# A nanobody against DUF724 domain-containing protein 3-like

The target is DUF724 domain-containing protein 3-like from *Ziziphus jujuba*, possibly a single domain of it.

Target sequence: MANRVRPVVEICKKEEGSQEIYYQLGSILDAISNGNSNGQQYCKVEYRVRNADNTTSMVTEVVAASDIRPQPEPPATAEFSVSQKVNVYKNGGWRVGNVTAKVDQLNYIVRFLGSGNEEMFLRHSLRLHQDWVNGNWI

Starting nanobody, numbered sequentially along the chain: QVQLVESGGGLVQPGGSLRLSCAASRSIFNFYIVGWYRQAPGKERESVASHAWKEGPLYADSVKGRFTISRDNAKNTVYLQMNSLKPEDTAVYYCTTLDLVLDELSWGQGTQVTVSS

Predicted starting complex, target first:
């Protein structure tokens, strides 16, 4: 927090042609008053993306305010169960998947919804999946 | 990238103790995850301990009850207290940190721990 100019938020993103939703960490730069005639609220955001060469770049984008949510603070969870829906931190954002195995106290295998690929992750890179609906966590 | 420097390794007899330190080149306040990995000769690197902001520590089964990870934000240092050491704990130990906001994963150069009589 001391090294940040603005609070961290999550931007809900969806890849075209896949059913994958993910939560990109970023910051709000500006609130934009209605930029078109339909009354929609928009924000200018910035976030980091990981490039193919494994470097990162800052990206600026205008998104609907409804796609922005605060960072969740999920309840403490001692362990996750097989099949449980989780988010996994990867490449600057929280990806949606399901636990397919608990390897040990530190490591879980997660299957991503979009790709169906399985990878092993640290328990601390997992969090409970939550939805932000009408200003409330569900 | 933050620079991580491990120290505190060395030779110790079975049943002994060591405390590893990992000094960071800048504030560790923003690190979401800090952790320790180890790699014994001829083996794959394995996770040993992990500590996350607001979630506390977790340990590999082989070290649980004997090792304790902690951090001291005022000193920008991560620790691994290792008690009741066994020959199978012999390895190079690596400190790691993850800053979620910067998407930055960092590794130290490692420190050797040798447990033998």
């Amino acid at each position: 927090m001391a090294n940040r100019v603005r609070p961290v938020v999550e931007i809900c993103k969806k890849e075209e042609g896949s059913q994958e939703i993910y939560y990109q960490l970023g910051s709000i730069l500006d609130a934009i008053s209605n930029g078109n005639s339909n009354g929609q609220q928009y924000c200018k955001v910035e976030y980091r993306v990981r490039n193919a060469d494994n470097t990162t770049s800052m990206v600026t984008e205008v998104v609907a305010a409804s796609d922005i949510r605060p960072q969740p603070e999920p309840p403490a969870t001692a362990e996750f169960s097989v099949s449980q829906k989780v988010n996994v931190y990867k490449n600057g954002g929280w990806r949606v998947g399901n636990v397919t195995a608990k390897v040990d106290q530190l490591n879980y295998i997660v299957r991503f919804l979009g790709s169906g690929n399985e990878e092993m992750f640290l328990r601390h890179s997992l969090r409970l999946h939550q939805d932000w609906v009408n200003g409330n966590w569900i | 990238q933050v620079q991580l420097v491990e120290s505190g390794g060395g030779l110790v007899q079975p049943g002994g103790s060591l405390r590893l330190s990992c000094a960071a080149s800048r504030s560790i306040f923003n690190f979401y995850i800090v952790g320790w990995y180890r790699q014994a000769p001829g083996k794959e690197r394995e996770s040993v301990a992990s500590h996350a902001w607001k979630e506390g520590p977790l340990y590999a089964d082989s070290v649980k009850g004997r090792f304790t990870i902690s951090r001291d934000n005022a000193k920008n240092t991560v620790y691994l207290q290792m008690n009741s050491l066994k020959p199978e704990d012999t390895a190079v130990y690596y400190c790691t940190t993850l800053d979620l906001v910067l998407d930055e994963l960092s590794w130290g150069q490692g420190t050797q721990v040798t447990v033998s009589s």

All structures here are computer models, and every effect on binding is predicted from them rather than measured.

## 1. Glu55Gln

Replacing Glu55 in the binder's CDR2 with glutamine sharply reduces predicted binding. The glutamate forms a salt bridge with target Arg123 and rests against His124, both in a helix. The neutral amide yields no reliable pose, suggesting that the charge pair matters in this sequence context. The starting design remains the baseline.

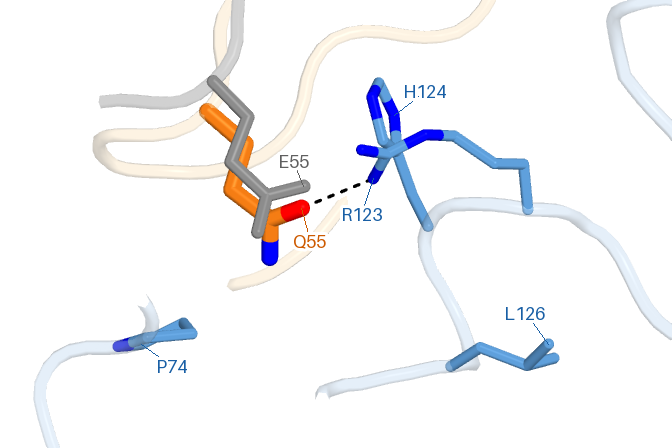
Glu55Gln beside target Pro74, Arg123, His124 and Leu126, with the old side chain gray, the new one orange and target residues blue. Each close-up shows one of several predicted models, with close polar atoms joined by dashes; only those that persist from model to model count as bonds in the text.

## 2. Pro57Val

With Pro57Val in CDR2, the binder is far less likely to bind, by the model. The proline only grazes target His124, yet the variant cannot be placed with confidence. Proline's constrained backbone may position its neighbors, binder Gly56 and Leu58, which both engage that histidine.

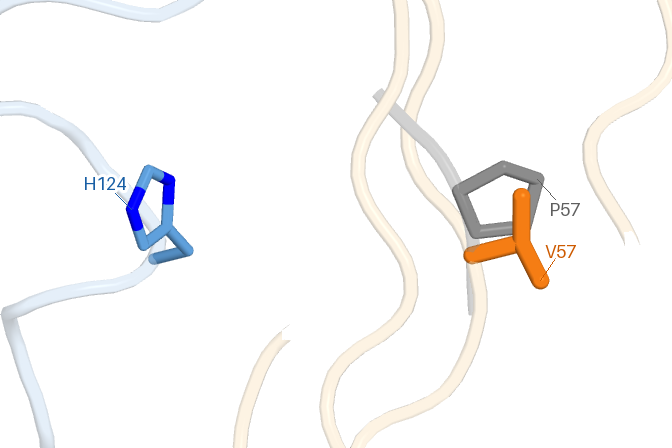
Pro57Val near target His124.

## 3. Tyr32Gly, Glu55Arg and Leu100Gln

These substitutions, one in each CDR, are together expected to reduce affinity. The pose shifts. Gly32 loses the tyrosine's faint contact with target Trp94 and His124, while Arg55 hydrogen-bonds to the backbone of target Leu126 but brings positive charge close to Arg123. Gln100 still lies against target Tyr89, with its backbone now bonding to Gly92 instead.

Binder Val101 and Leu102 gain packing, but Leu98 leaves target Tyr89, and Asp103 loses its salt bridge and backbone hydrogen bond with target Arg50. No single substitution can be blamed.

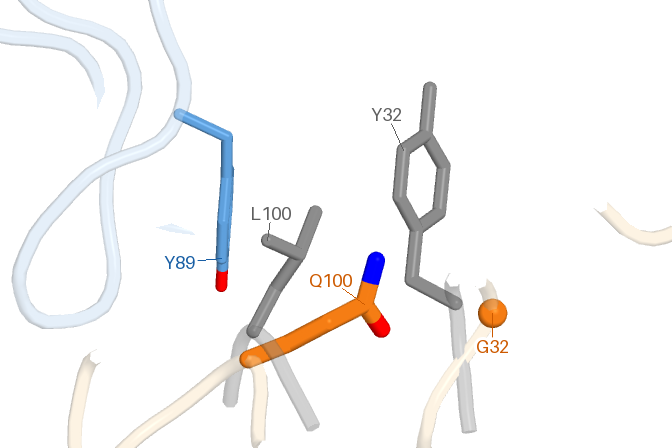
Leu100Gln and Tyr32Gly with target Tyr89, the old binder superimposed on the new pose.

## 4. Leu100Phe

Predicted binding is reduced by Leu100Phe in CDR3. Like leucine, the phenylalanine packs against target Tyr89 and bonds to it through the backbone. However, binder Leu98 loses contact with Tyr89, and binder Asp103 loses its hydrogen bonds to Tyr89 and the Gly92 backbone. The larger ring seems to unsettle the rest of the loop.

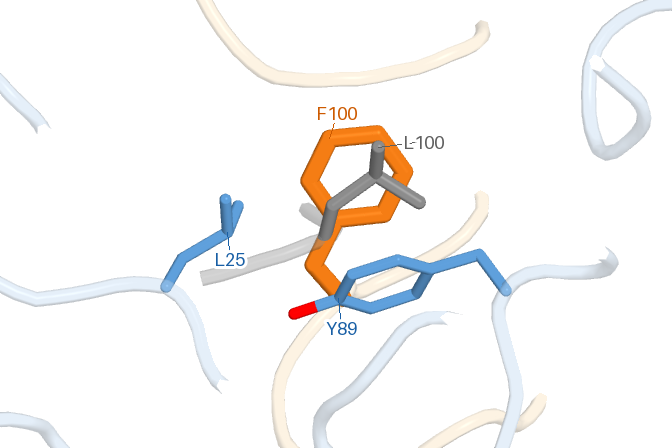
Leu100Phe beside target Leu25 and Tyr89, the old binder superimposed on the new pose.

## 5. Phe29Ile, Asn30Ile and Pro57Leu

Combining Phe29Ile and Asn30Ile in CDR1 with Pro57Leu is expected to reduce affinity greatly. No dependable pose emerges, although neither CDR1 residue has a lasting target contact in the baseline. Losing the proline beside target His124 is a plausible cause, given variant 2, but the CDR1 changes may contribute.

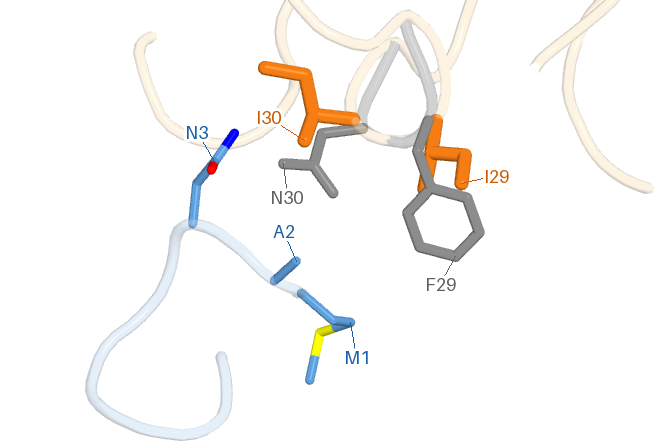
Asn30Ile and Phe29Ile with target Met1, Ala2 and Asn3, the variant superimposed on the earlier pose.

## 6. Glu55Arg

On its own, Glu55Arg makes the binder much less likely to bind, by the model. The salt bridge partner of target Arg123 becomes a like charge, and the model settles on no convincing complex. Repulsion is a reasonable inference, although the contacts do not explain why variant 3, which also carries Arg55, fares less poorly.

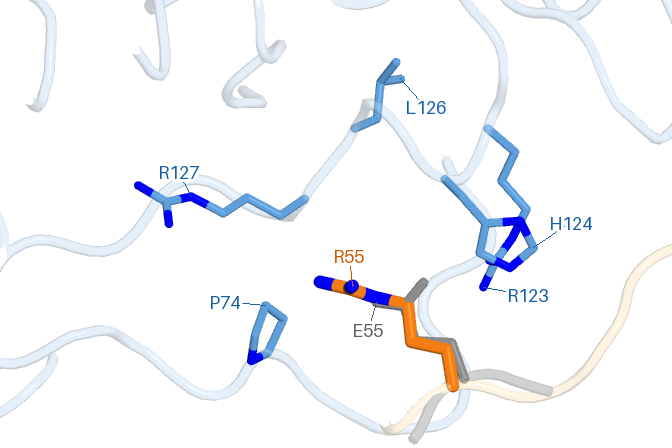
Glu55Arg among target Pro74, Arg123, His124, Leu126 and Arg127.

## 7. Asn30Ile, Lys54Tyr and Leu100Ala

Predicted binding falls steeply with Asn30Ile, Lys54Tyr and Leu100Ala, and the pose becomes uncertain. In the baseline, binder Asn30 has no regular partner and Lys54 only brushes target Glu73, whereas Leu100 packs against target Tyr89. Alanine would remove much of that nonpolar surface, though its effect is not isolated here.

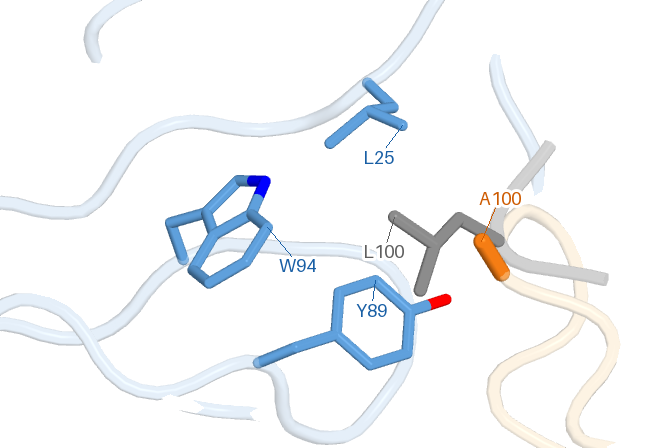
Leu100Ala near target Leu25, Tyr89 and Trp94, the variant superimposed on the earlier pose.

## 8. Ala52Ile

Ala52Ile in CDR2 is expected to reduce affinity severely. The alanine's methyl group lies against target His124, which binder Ile33, Ser50, Gly56 and Leu58 also surround. The isoleucine variant has no trustworthy pose, probably because a branched side chain is too large for this enclosed space.

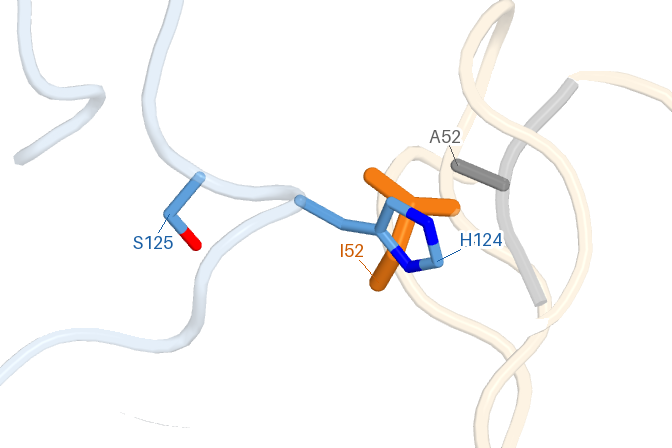
Ala52Ile beside target His124 and Ser125, the variant superimposed on the earlier pose.

## 9. Leu98Tyr

The CDR3 substitution Leu98Tyr leaves predicted binding greatly reduced. Leucine packs against target Tyr89, but with tyrosine the binder finds no well-defined position. A longer, rigid ring with a polar tip may fit poorly where a compact aliphatic group sits.

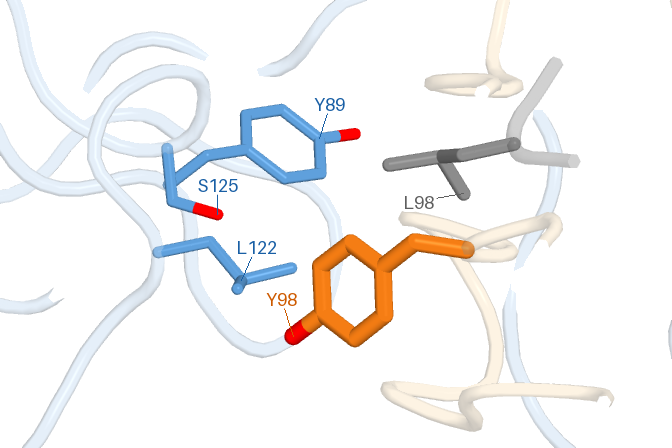
Leu98Tyr near target Tyr89, Leu122 and Ser125.

## 10. Ala52Gly

With Ala52Gly, predicted binding is essentially unchanged. Removing the methyl group leaves only a glancing contact with target His124, while binder Phe31 gains packing against target Val8 and Gln71, perhaps in compensation. Position 52 appears to tolerate shrinking better than growth. The baseline keeps its alanine.

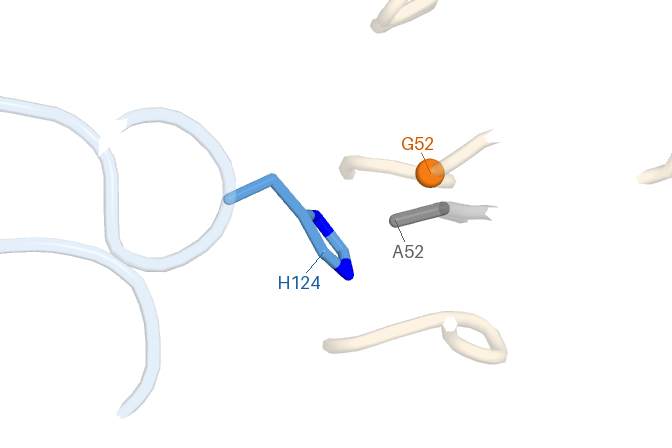
Ala52Gly beside target His124.

## 11. Phe29Ser, Glu55Gln and Val101Leu

Predicted binding is improved by Phe29Ser, Glu55Gln and Val101Leu together, and this variant becomes the baseline. Ser29, like the phenylalanine, stays clear of the target. Gln55 gives up the salt bridge to target Arg123 but packs against Pro74 and His124. In CDR3, where valine only skims target Leu25 and Arg48, the longer Leu101 reaches Val8.

The added nonpolar contact may help, but the credit belongs to the set. Since Glu55Gln alone is strongly unfavorable in variant 1, its effect evidently depends on the accompanying substitutions.

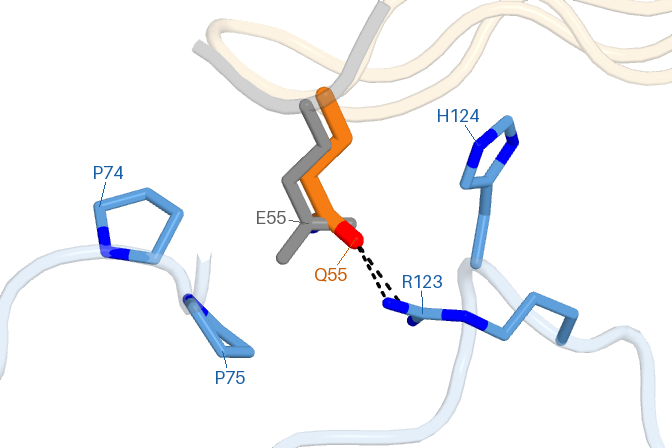
Glu55Gln with target Pro74, Pro75, Arg123 and His124.

## 12. Trp53Thr

Trp53Thr in CDR2 leaves the binder about as likely to bind, by the model. The tryptophan rests on target Pro74; threonine does not, and binder Gln55 also loses touch with that proline. Packing on this target loop therefore seems to contribute little. The baseline retains Trp53.

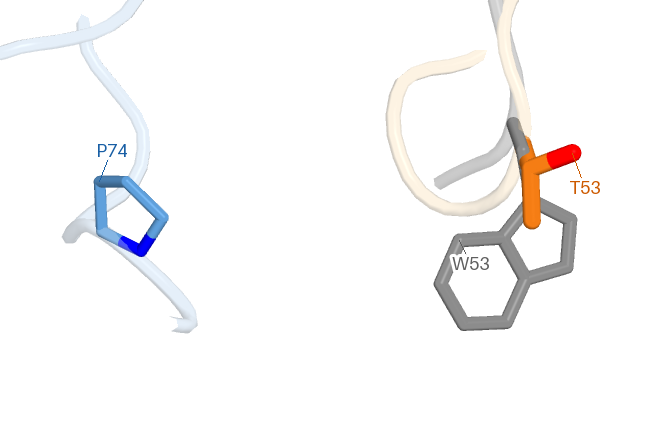
Trp53Thr near target Pro74.

## 13. His51Leu, Ala52Ser and Leu58Asp

Changing CDR2 by His51Leu, Ala52Ser and Leu58Asp is expected to reduce affinity substantially. Positions 51 and 52 keep their respective light and close contacts with target His124. Asp58 still touches His124, reaches target Leu106 and replaces leucine's packing on Arg123 with a salt bridge. Binder Phe31 also gains contact with target Val8.

These contacts do not explain the loss. Stripping water from new polar groups could cost more than the salt bridge returns, or His51 may support the loop.

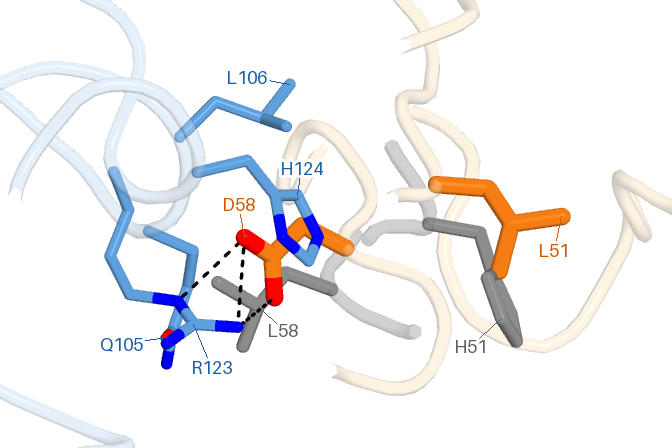
Leu58Asp and His51Leu with target Gln105, Leu106, Arg123 and His124.

## 14. Tyr32Arg, Ile33Val and His51Asn

The variant carrying Tyr32Arg, Ile33Val and His51Asn is far less likely to bind, by the model. In the baseline, binder Tyr32 packs against target Trp94 and Ile33 against His124, which binder His51 just reaches. No credible pose remains. Exchanging an aromatic ring for a charge and shortening the isoleucine could both loosen CDR1, but the effects cannot be separated.

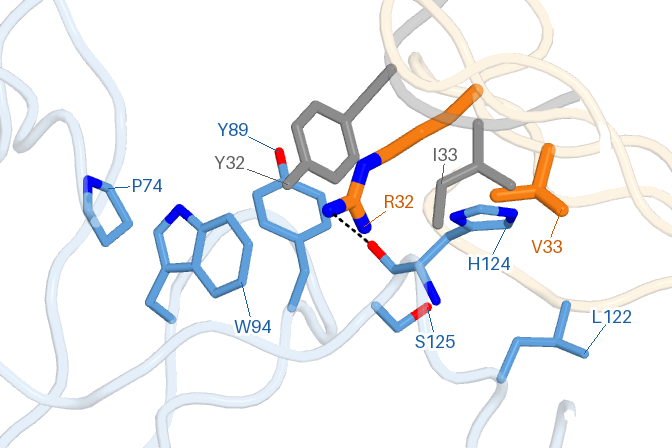
Ile33Val and Tyr32Arg among target Pro74, Tyr89, Trp94, Leu122, His124 and Ser125.

## 15. Leu100Tyr

Leu100Tyr reduces predicted binding. In this baseline the leucine lies against target Tyr89 and Trp94. Tyrosine keeps both contacts, reaches target Leu25 and makes a backbone hydrogen bond to Tyr89, so the contacts alone do not account for the result. Taken with variant 4, it suggests that leucine's shape suits this site better than an aromatic ring.

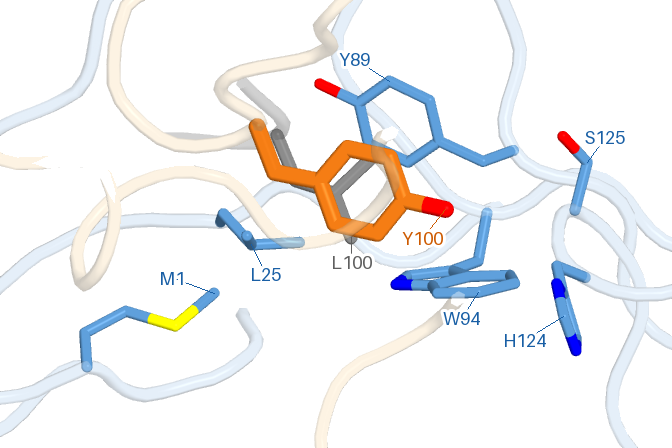
Leu100Tyr among target Met1, Leu25, Tyr89, Trp94, His124 and Ser125.

## 16. Leu105Glu

Leu105Glu in CDR3 is expected to enhance affinity, and it joins the baseline. Neither side chain makes a persistent target contact. Elsewhere, binder Phe31 gains packing against target Val8 and Gln71, and binder Asp103 against target Asn91. The benefit is presumably indirect, perhaps through the conformation of CDR3 or a general attraction to the target's arginines.

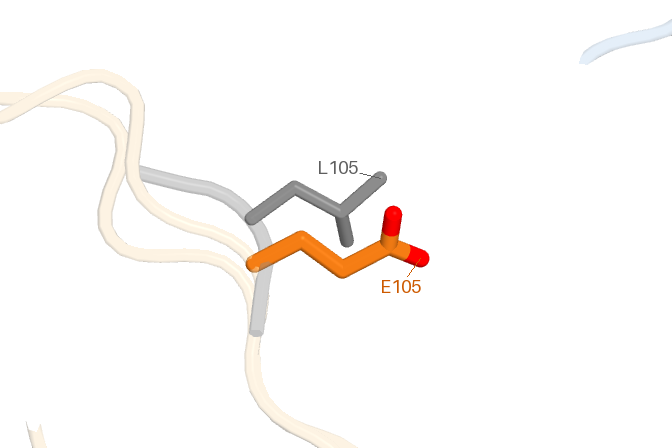
Leu105Glu, with no target residue close enough to be drawn.

## 17. Ala52Ile, Lys54Arg and Leu100Phe

Predicted binding drops markedly with Ala52Ile, Lys54Arg and Leu100Phe, and the complex cannot be modelled reliably. The substitutions enlarge side chains at target His124 and Tyr89 and alter a lysine that only brushes Pro74. Ala52Ile and Leu100Phe are each unfavorable alone in the starting design, so crowding is plausible. The role of Arg54 is unresolved.

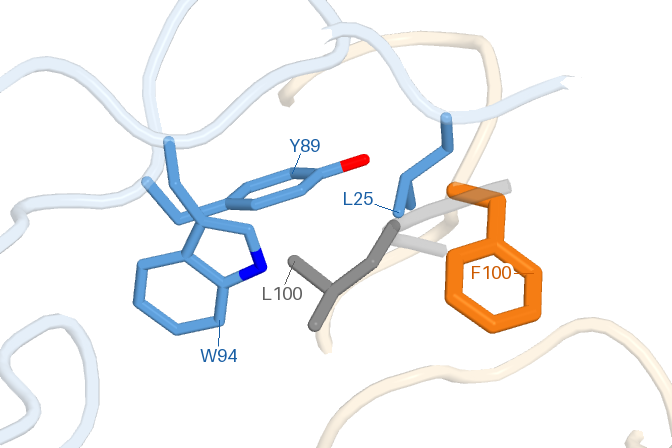
Leu100Phe beside target Leu25, Tyr89 and Trp94.

## 18. Asp103Tyr

With Asp103Tyr in CDR3, the binder is less likely to bind, by the model. Aspartate forms a salt bridge with target Arg50 and hydrogen-bonds to Tyr89 and the Gly92 backbone. Tyrosine loses these interactions, though it keeps the backbone bond to Arg50, packs against Arg50, Asn91 and Gly92, and bonds to the Asn91 backbone. Binder Phe31 also leaves target Val8 and Gln71. The ring's packing appears to be a poor substitute for a short carboxylate.

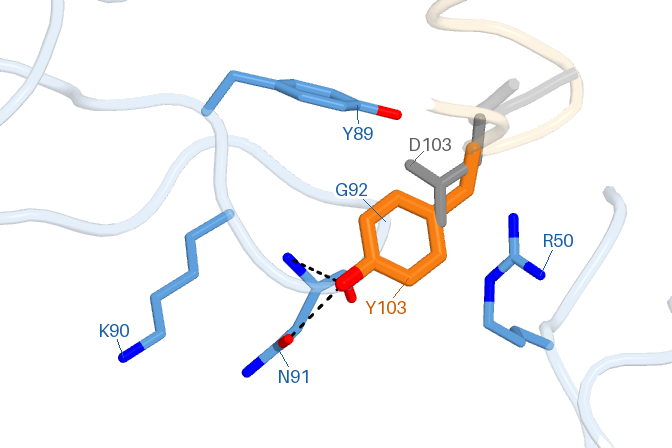
Asp103Tyr among target Arg50, Tyr89, Lys90, Asn91 and Gly92.

## The final design

The best design is variant 16, which carries Phe29Ser, Glu55Gln, Val101Leu and Leu105Glu. Its predicted binding is greatly improved over the start, and its interface is modelled with confidence.

Final sequence: QVQLVESGGGLVQPGGSLRLSCAASRSISNFYIVGWYRQAPGKERESVASHAWKQGPLYADSVKGRFTISRDNAKNTVYLQMNSLKPEDTAVYYCTTLDLLLDEESWGQGTQVTVSS

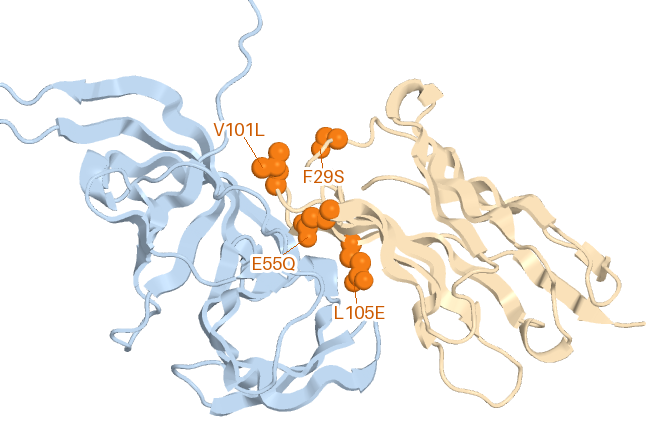
The final complex, with the target pale blue, the binder pale orange and side chains that differ from the start as orange spheres.

## What this target wants from a binder

The predictions favor a close enclosure around target His124. Binder Ile33, Ala52, Gln55 and Leu58 pack against it, while Ser50 and the Gly56 backbone supply hydrogen bonds. Position 52 does best small, and Pro57 is worth keeping. Position 55 can be glutamate, or glutamine when accompanied by Ser29 and Leu101.

At target Tyr89, the predictions favor leucines at binder positions 98 and 100, and a short acidic residue at 103 that also pairs with target Arg50. Nonpolar side chains extend the interface: Leu101 on target Val8 and Leu25, Leu102 on Arg48, and Phe31 on Val8 and Gln71. Framework Ser47 hydrogen-bonds to target Asn107. Away from the contact surface, glutamate is preferred to leucine at binder position 105.

The models argue against bulk at binder position 52, positive charge at 55, and aromatic rings at 98, 100 or 103. An added contact, even a salt bridge, does not by itself mean better predicted binding.